Biochemist: The target is aldose 1-epimerase from Veillonella, and the site is a patch of beta strands with neighbouring loops.

The target sequence is: MKRYDWGTTRNGEAATLYELETDSLLVRILNRGATIVDFIVKPLQRNIVLGYDSIHGYEQGDAYLGATVGRVANRIANARCKVADTEYQWTPNNGPNLLHSGAHSLSFAIWQLVPNSERQEANYEKLVLATTLQEQQDGFPGDLRVQLIVELVGAELRLTYQYMTSKDSVVNITGHSYFNLNGTASLPHVDGVMATADQGLITNHEIQLNAKYYMPFGEHQIPTGEIAPVEDTPFDFREWQLVGKALTAHYQELAEYRGYDHQYILANGGIHSEPRAIADIQRCGAFRVSDLELTVLSDAPGFQFYTGNWLVDEGRNSEVYEQYSGLCIEPQFAPNDVNMPAFQESLTKANEMYERRIVYAINLGYNK

The starting minibinder, of 74 residues, is: MTELERKQQRAKELQFFVNEFLVIFYVPGQDIDYEHAKRVERDVKELSKELDVLNETLPNVEEVVRDYEEKMAQ

Structure prediction before any mutation:
């Protein structure tokens, strides 16, 4: 495992890049935000995640490229919720809502490498990053203590978030990597020609999602609370579908939000099934191009599928990031679940340990 | 939850606390007071005893605390 000096944040904190490597993969993680900066499929020499080439890019960007998101991923309606018998209110950062916990997100925290956590074995590397968010800093009840166990195992990146709160609280942690299996080098560059349709964009990906239900939006992208079937809608990815073709559907909710940005409910998750231990890891879905497939697995009851609808950015190597330059699968509890009595899976009990697991598994196709 | 699953969960908690201990005592610039550090040490000792675990896969917490205390005394 290698470590690189990546300069300093604007607050004077050391920025460090940690590199994990196997025969199949090379992954670089920034201590700020526990952020996946690079995800390289070595046989193809292909970086499959959007990212910047400096700490300053991560400080200026507003799309959470590769970041850990928490305490509470996605939106809290009206920037307000109730935990136990106490109401909490934040300054909105997304219309009337709080998105990704506002200014003090885990995405902006400096994570510390846990001493003696590094392991290196044949086709295996591991490290642990840790951080604490204090109640005084972000206004959530209690301190949040988080550790991320990062394991690179053959062709799999495994992320295990372990967390505890010092009071009854609310936590919904996920990862916000933007994947592009064409490789981000295939995207246009600042002094080059704009990408044409189906070249460089994720519109040429096929995707399969292990979900019979999704959550429709109300105002300001807050779920209505309805659990709607995907059947007979453009949200049905139970069979492999071309993303670009699905995006052409005449459907108001897709047109209004310029693509997908919706929570899906896993077959064994959510309120439509008998309660189950969510500690069991299961397939969320997979996406692929002709020579590469990536599978996402998690113990979450659902996941967000987001097609990068609003991207406007410049990435590493002057790459131009725009609508459909990358896609996210974000395993998580439902957005705004703390305010929806039928959900409330994101609530924590003081001093109890909770876990979120996410696995990204790479498969090289035979059609090369 | 089975007894094995319960012990496995407590072992994860022990490792979590050991990791916190290591950050507190070995990462420079941690602004954690001695009272807090003693609470973490206590939790590690109590949970280690509960699990009857002093194996080679866990740091020797007593040695680490002793080394830290010697450093701070100098």

How do they meet?

Structural biologist: Every structure and outcome here is computed, not measured in an assay. The binder's first helix lies across the site. Its F16 nestles among target R145, Q147, Q162, M164 and M353, while its L22 and V23 cover target V114. Binder K12 and E20 form salt bridges with target E355 and R145, respectively.

Biochemist: In the first round, does Q9M bind less well than the starting design?

Structural biologist: No, about as well, by prediction. On helix 1, glutamine grazes target M353, whereas methionine rests against target I278, as does binder E5. The added contact brings no evident benefit, so the starting design remains the current lead.

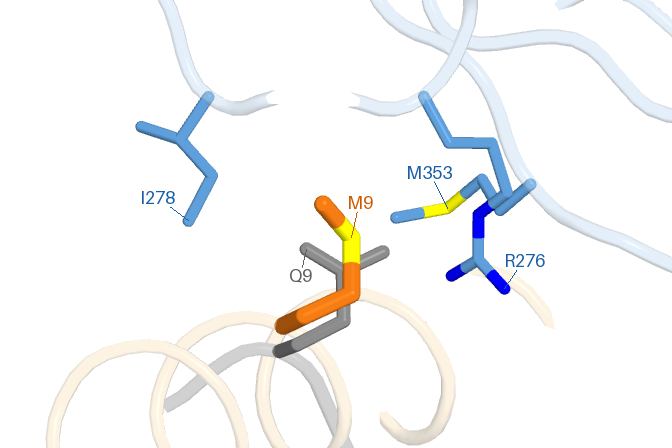
Q9M near target R276, I278 and M353, with the old side chain gray, the new one orange and target residues blue. The close-ups each come from a single predicted structure, whose polar contacts are dashed; the text follows the consensus of the predictions, so the two can differ.

Biochemist: Is E13Q+F16L+N19H predicted to be an improvement?

Structural biologist: No, a large step backward. Beforehand, binder E13 touches target M353, F16 spans the strands, and N19 hydrogen-bonds to target Q147. The variant cannot be placed reliably. Losing the broad aromatic ring may matter, but any of these edits could contribute.

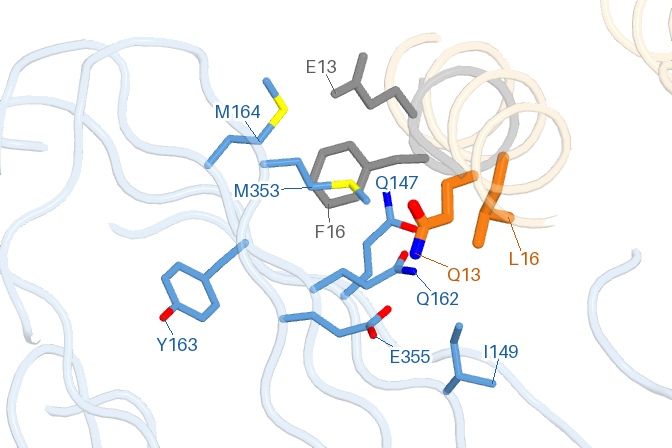
F16L and E13Q overlaid on the earlier pose, near target Q147, M164 and M353.

Biochemist: Does N60D favour or disfavour complex formation?

Structural biologist: Neither, in the model. Both asparagine and aspartate at this helix 3 position lack a lasting target contact, which may be why the charge matters little.

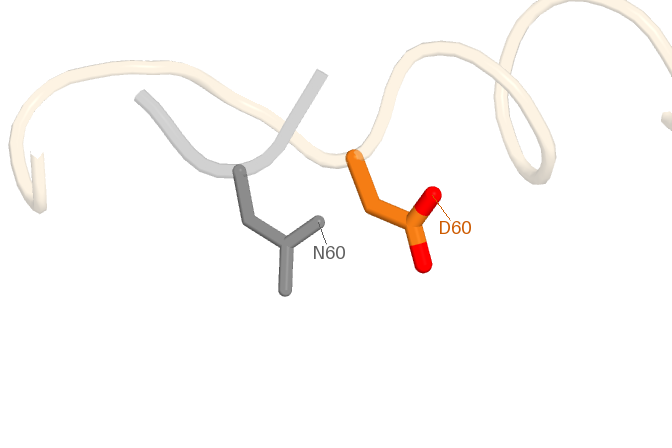
N60D, with the old binder overlaid on the new pose and no target residue close enough to draw.

Biochemist: Does Q9R+Q30E+D52P bind less well than the current lead?

Structural biologist: No, it is predicted to bind far better, and becomes the current lead. Binder R9 only brushes target A277, I278 and M353. Loop residue 30 gives up a faint touch on target Q112, and position 52 in helix 3 has no stable contact before or after.

Elsewhere, binder E56 gains packing and a salt bridge with target R119, and binder N60 hydrogen-bonds to target N116, while binder V27 leaves target P115. Proline restricts the backbone and might settle helix 3 against the target, but no edit can be credited alone.

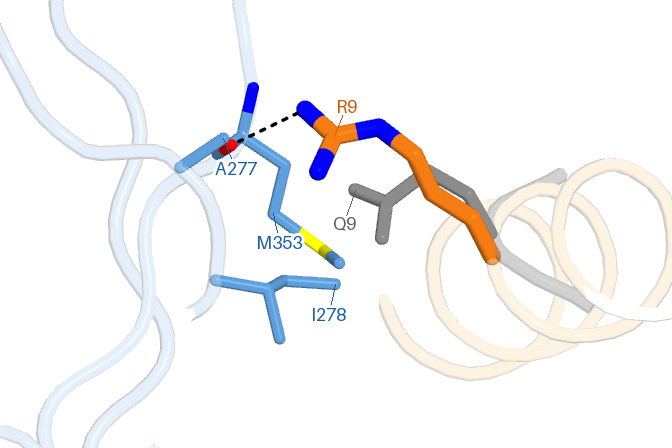
Q9R beside target A277, I278 and M353.

Biochemist: Does E20T+L22M+E56Q improve on that?

Structural biologist: No, the prediction is a step backward. Binder T20 and Q56 still touch target R145 and R119, but both salt bridges give way to hydrogen bonds involving backbone. Binder M22 loses leucine's hold on target V114 and P115. The pose shifts, adding some packing but separating binder F17 from target M164. The new contacts apparently cannot repay these losses.

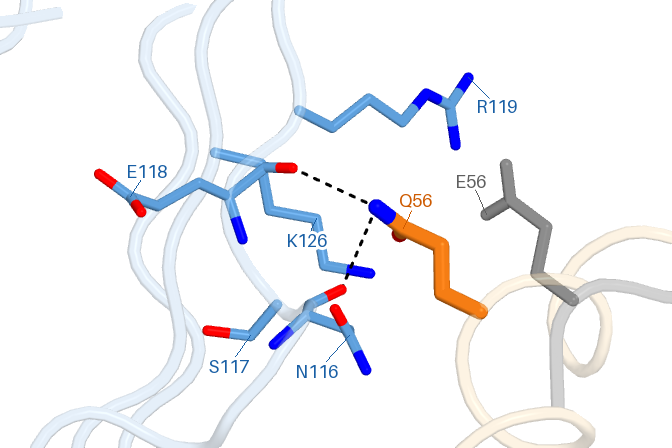
E56Q with target N116, E118 and R119.

Biochemist: Is complex formation favoured or disfavoured by N19S+E20Y+E56W?

Structural biologist: Strongly disfavoured, as computed. Binder S19 keeps the hydrogen bond to target Q147 but loses the packing there, and binder F16 loses its backbone hydrogen bond to that residue. The new aromatics lie against target R145 and R119, but cannot balance their positive charge as the glutamates do, which may contribute.

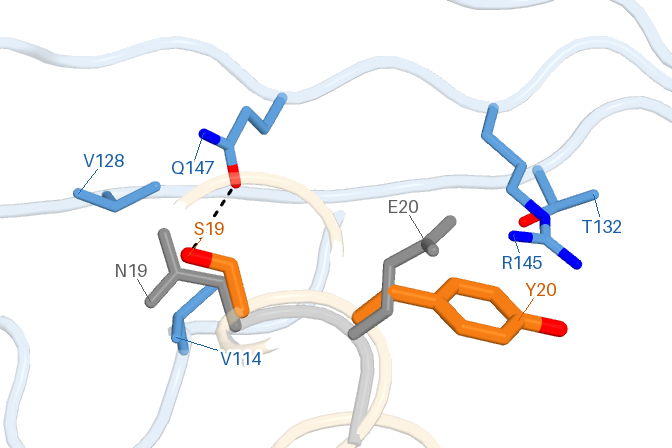
N19S and E20Y near target V114, R145 and Q147.

Biochemist: Does F16K+L22F+E56D bind less well than the current lead?

Structural biologist: Yes, predicted binding is far weaker, and no dependable pose emerges. In the current lead, binder F16 covers the strands, including target Y163, while L22 meets the target loop and E56 pairs with target R119. Putting lysine's charge beside target R145 and M164 is a plausible problem, though not an isolated one.

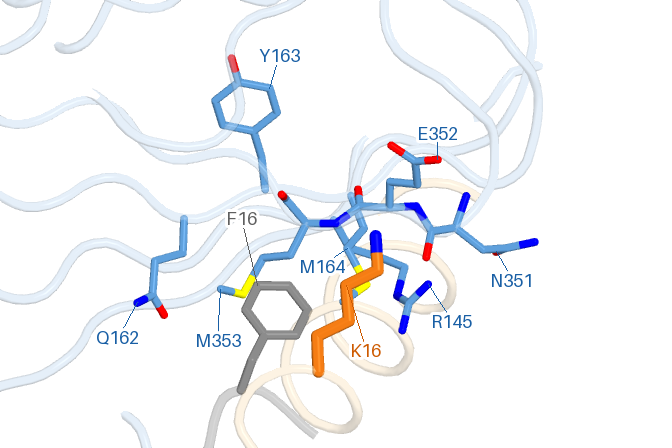
F16K overlaid on the earlier pose, near target R145, Y163, M164 and M353.

Biochemist: Is N19A+V23L+N60S expected to be an improvement?

Structural biologist: No, a major setback. Binder A19 retains target V114 but cannot make asparagine's hydrogen bond to Q147. Binder L23 trades target Q112 for P115, and S60 lets go of target N116. The salt bridge from binder E56 to target R119 also disappears. These polar losses seem to outweigh packing gained elsewhere.

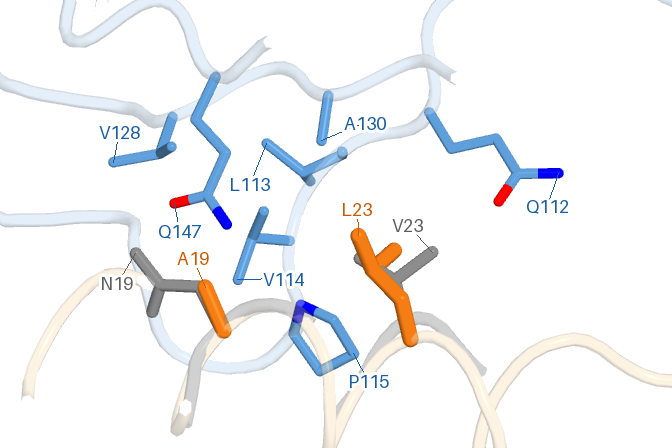
V23L and N19A with target Q112, V114, P115 and Q147.

Biochemist: Does E13A+F16L+F17I favour or disfavour the complex?

Structural biologist: It heavily disfavours it in the model. The original residues cover target M353, M164 and their surroundings, whereas the variant has no trustworthy placement. Every round replacing binder F16 fares this way, suggesting that the ring is an anchor, although other edits always accompany its loss.

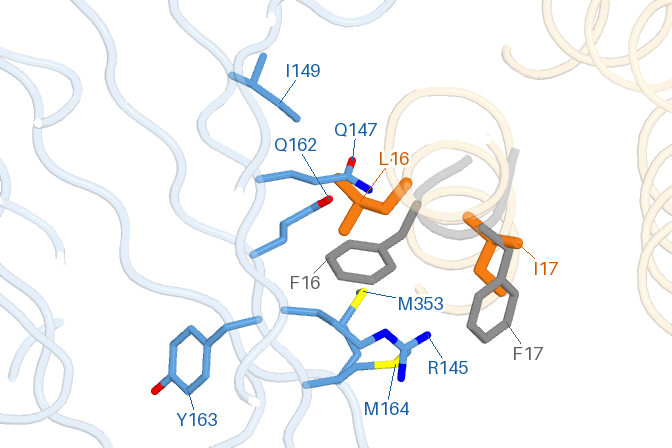
F16L and F17I overlaid on the earlier pose, near target R145, M164 and M353.

Biochemist: Does R9M weaken binding?

Structural biologist: No, predicted binding is about the same. Methionine keeps only a glancing touch on target M353, and binder E56 loses its packing on target R119 but keeps the salt bridge. R9 stays, though the earlier gain seems not to require it.

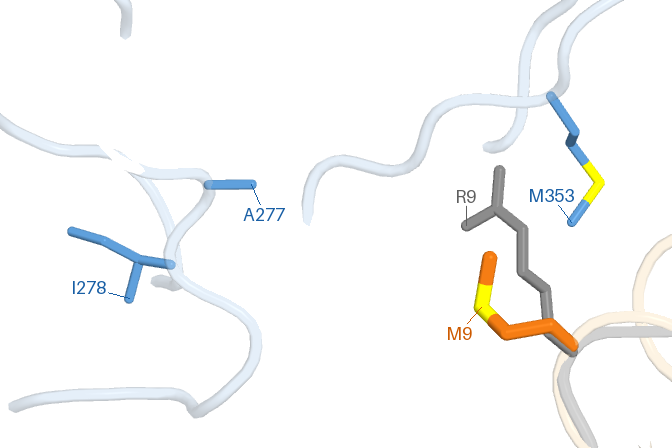
R9M near target A277, I278 and M353.

Biochemist: Is E56D an improvement on the current lead?

Structural biologist: No, the two are predicted to be roughly equal, so E56 stays. The shorter aspartate loses packing against target R119 but preserves the salt bridge, suggesting that charge matters more than length here.

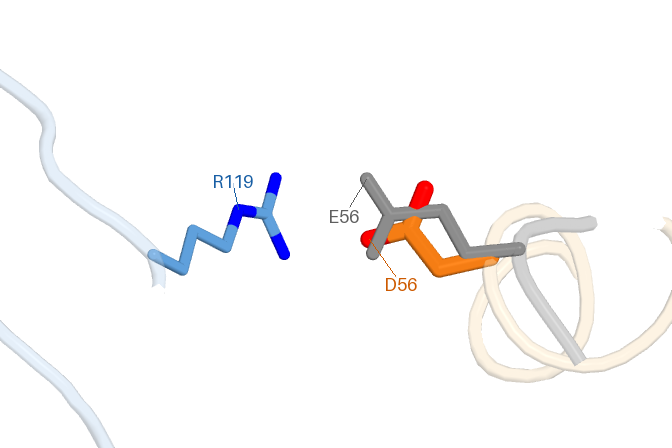
E56D beside target R119.

Biochemist: Made on the current lead, does N60D favour or disfavour the complex?

Structural biologist: Neither; modelled formation is essentially unaffected, and N60 stays. Aspartate keeps the hydrogen bond to target N116 and adds packing there, while binder E56 loses packing on target R119. Either side chain can accept a hydrogen bond, which may explain the tolerance.

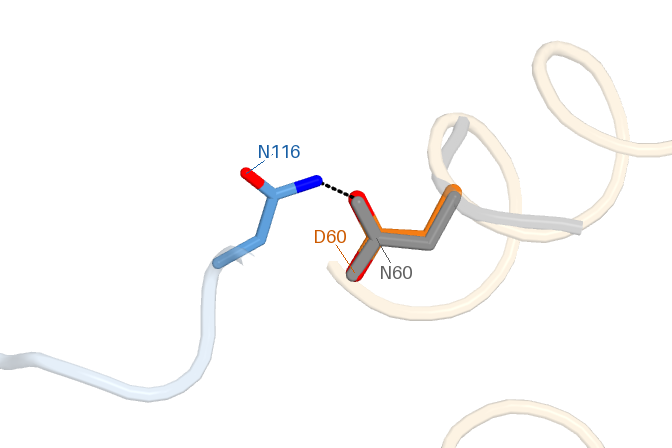
N60D beside target N116.

Biochemist: Does E63Q bind less well than the current lead?

Structural biologist: No, it is predicted to bind better, and is carried forward. This helix 3 residue only skims target N116 before and after losing its charge. Binder V27 gains contact with target Q112 and P115, while binder K12 slips off target M353. The contacts at position 63 do not explain the gain.

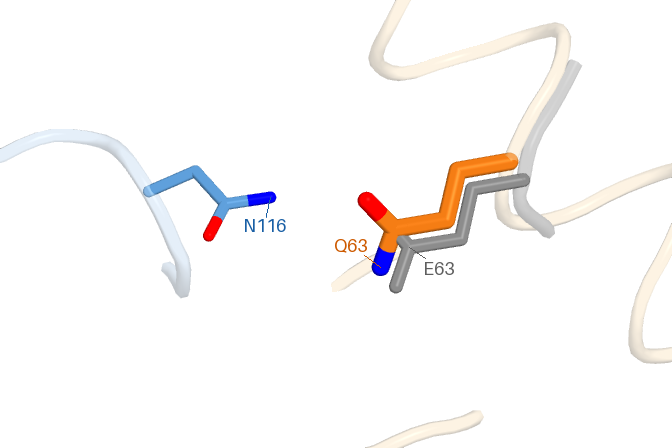
E63Q beside target N116.

Biochemist: Is E20F predicted to improve on that?

Structural biologist: No, it is a large step backward. Phenylalanine lies against target A130, R145, V146 and Q147, but forfeits the salt bridge to R145. The pose shifts, and although binder E56 gains a salt bridge with target K126, helix 1 loses contacts with target Q147 and M164. This lone edit suggests that extra bulk is a poor substitute for the acid.

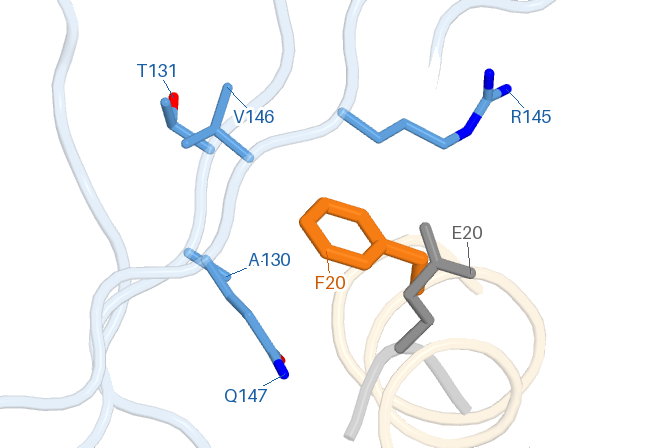
E20F among target A130, R145, V146 and Q147.

Biochemist: Which design is best overall?

Structural biologist: The one carrying Q9R+Q30E+D52P+E63Q, predicted to be far better than the start, with a confidently modelled interface.

Its sequence is: MTELERKQRRAKELQFFVNEFLVIFYVPGEDIDYEHAKRVERDVKELSKELPVLNETLPNVEQVVRDYEEKMAQ

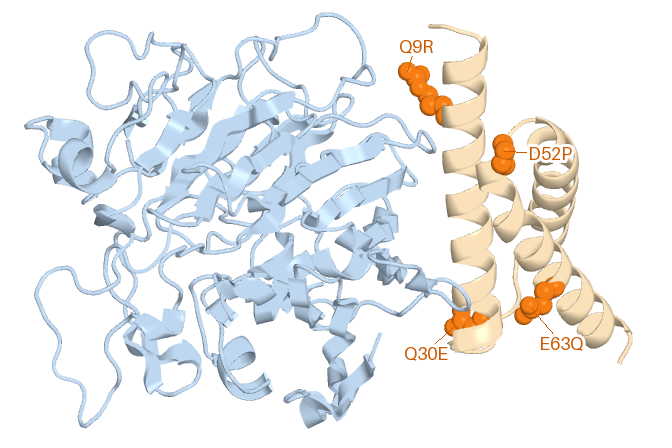
The final complex, with the target pale blue, the binder pale orange and side chains that differ from the start as orange spheres.

Biochemist: What does this target want from a binder?

Structural biologist: The predictions favour a helix with an aromatic F16 over the strands, an amide at 19 for target Q147, and an acid at 20 for target R145. Hydrophobic binder residues complete that face, F17 on target M164 and L22, V23 and V27 along the target's Q112 to P115 loop, while binder K12 pairs with target E355.

On helix 3, they favour an acid of either length at 56, asparagine or aspartate at 60 for target N116, and glutamine over glutamate at 63. The pairing of 56 with target R119 is less certain, as it is not among the final design's main contacts.

They argue against swapping the acid at 20 for an aromatic and, on the evidence of combined edits only, against replacing binder F16 or N19.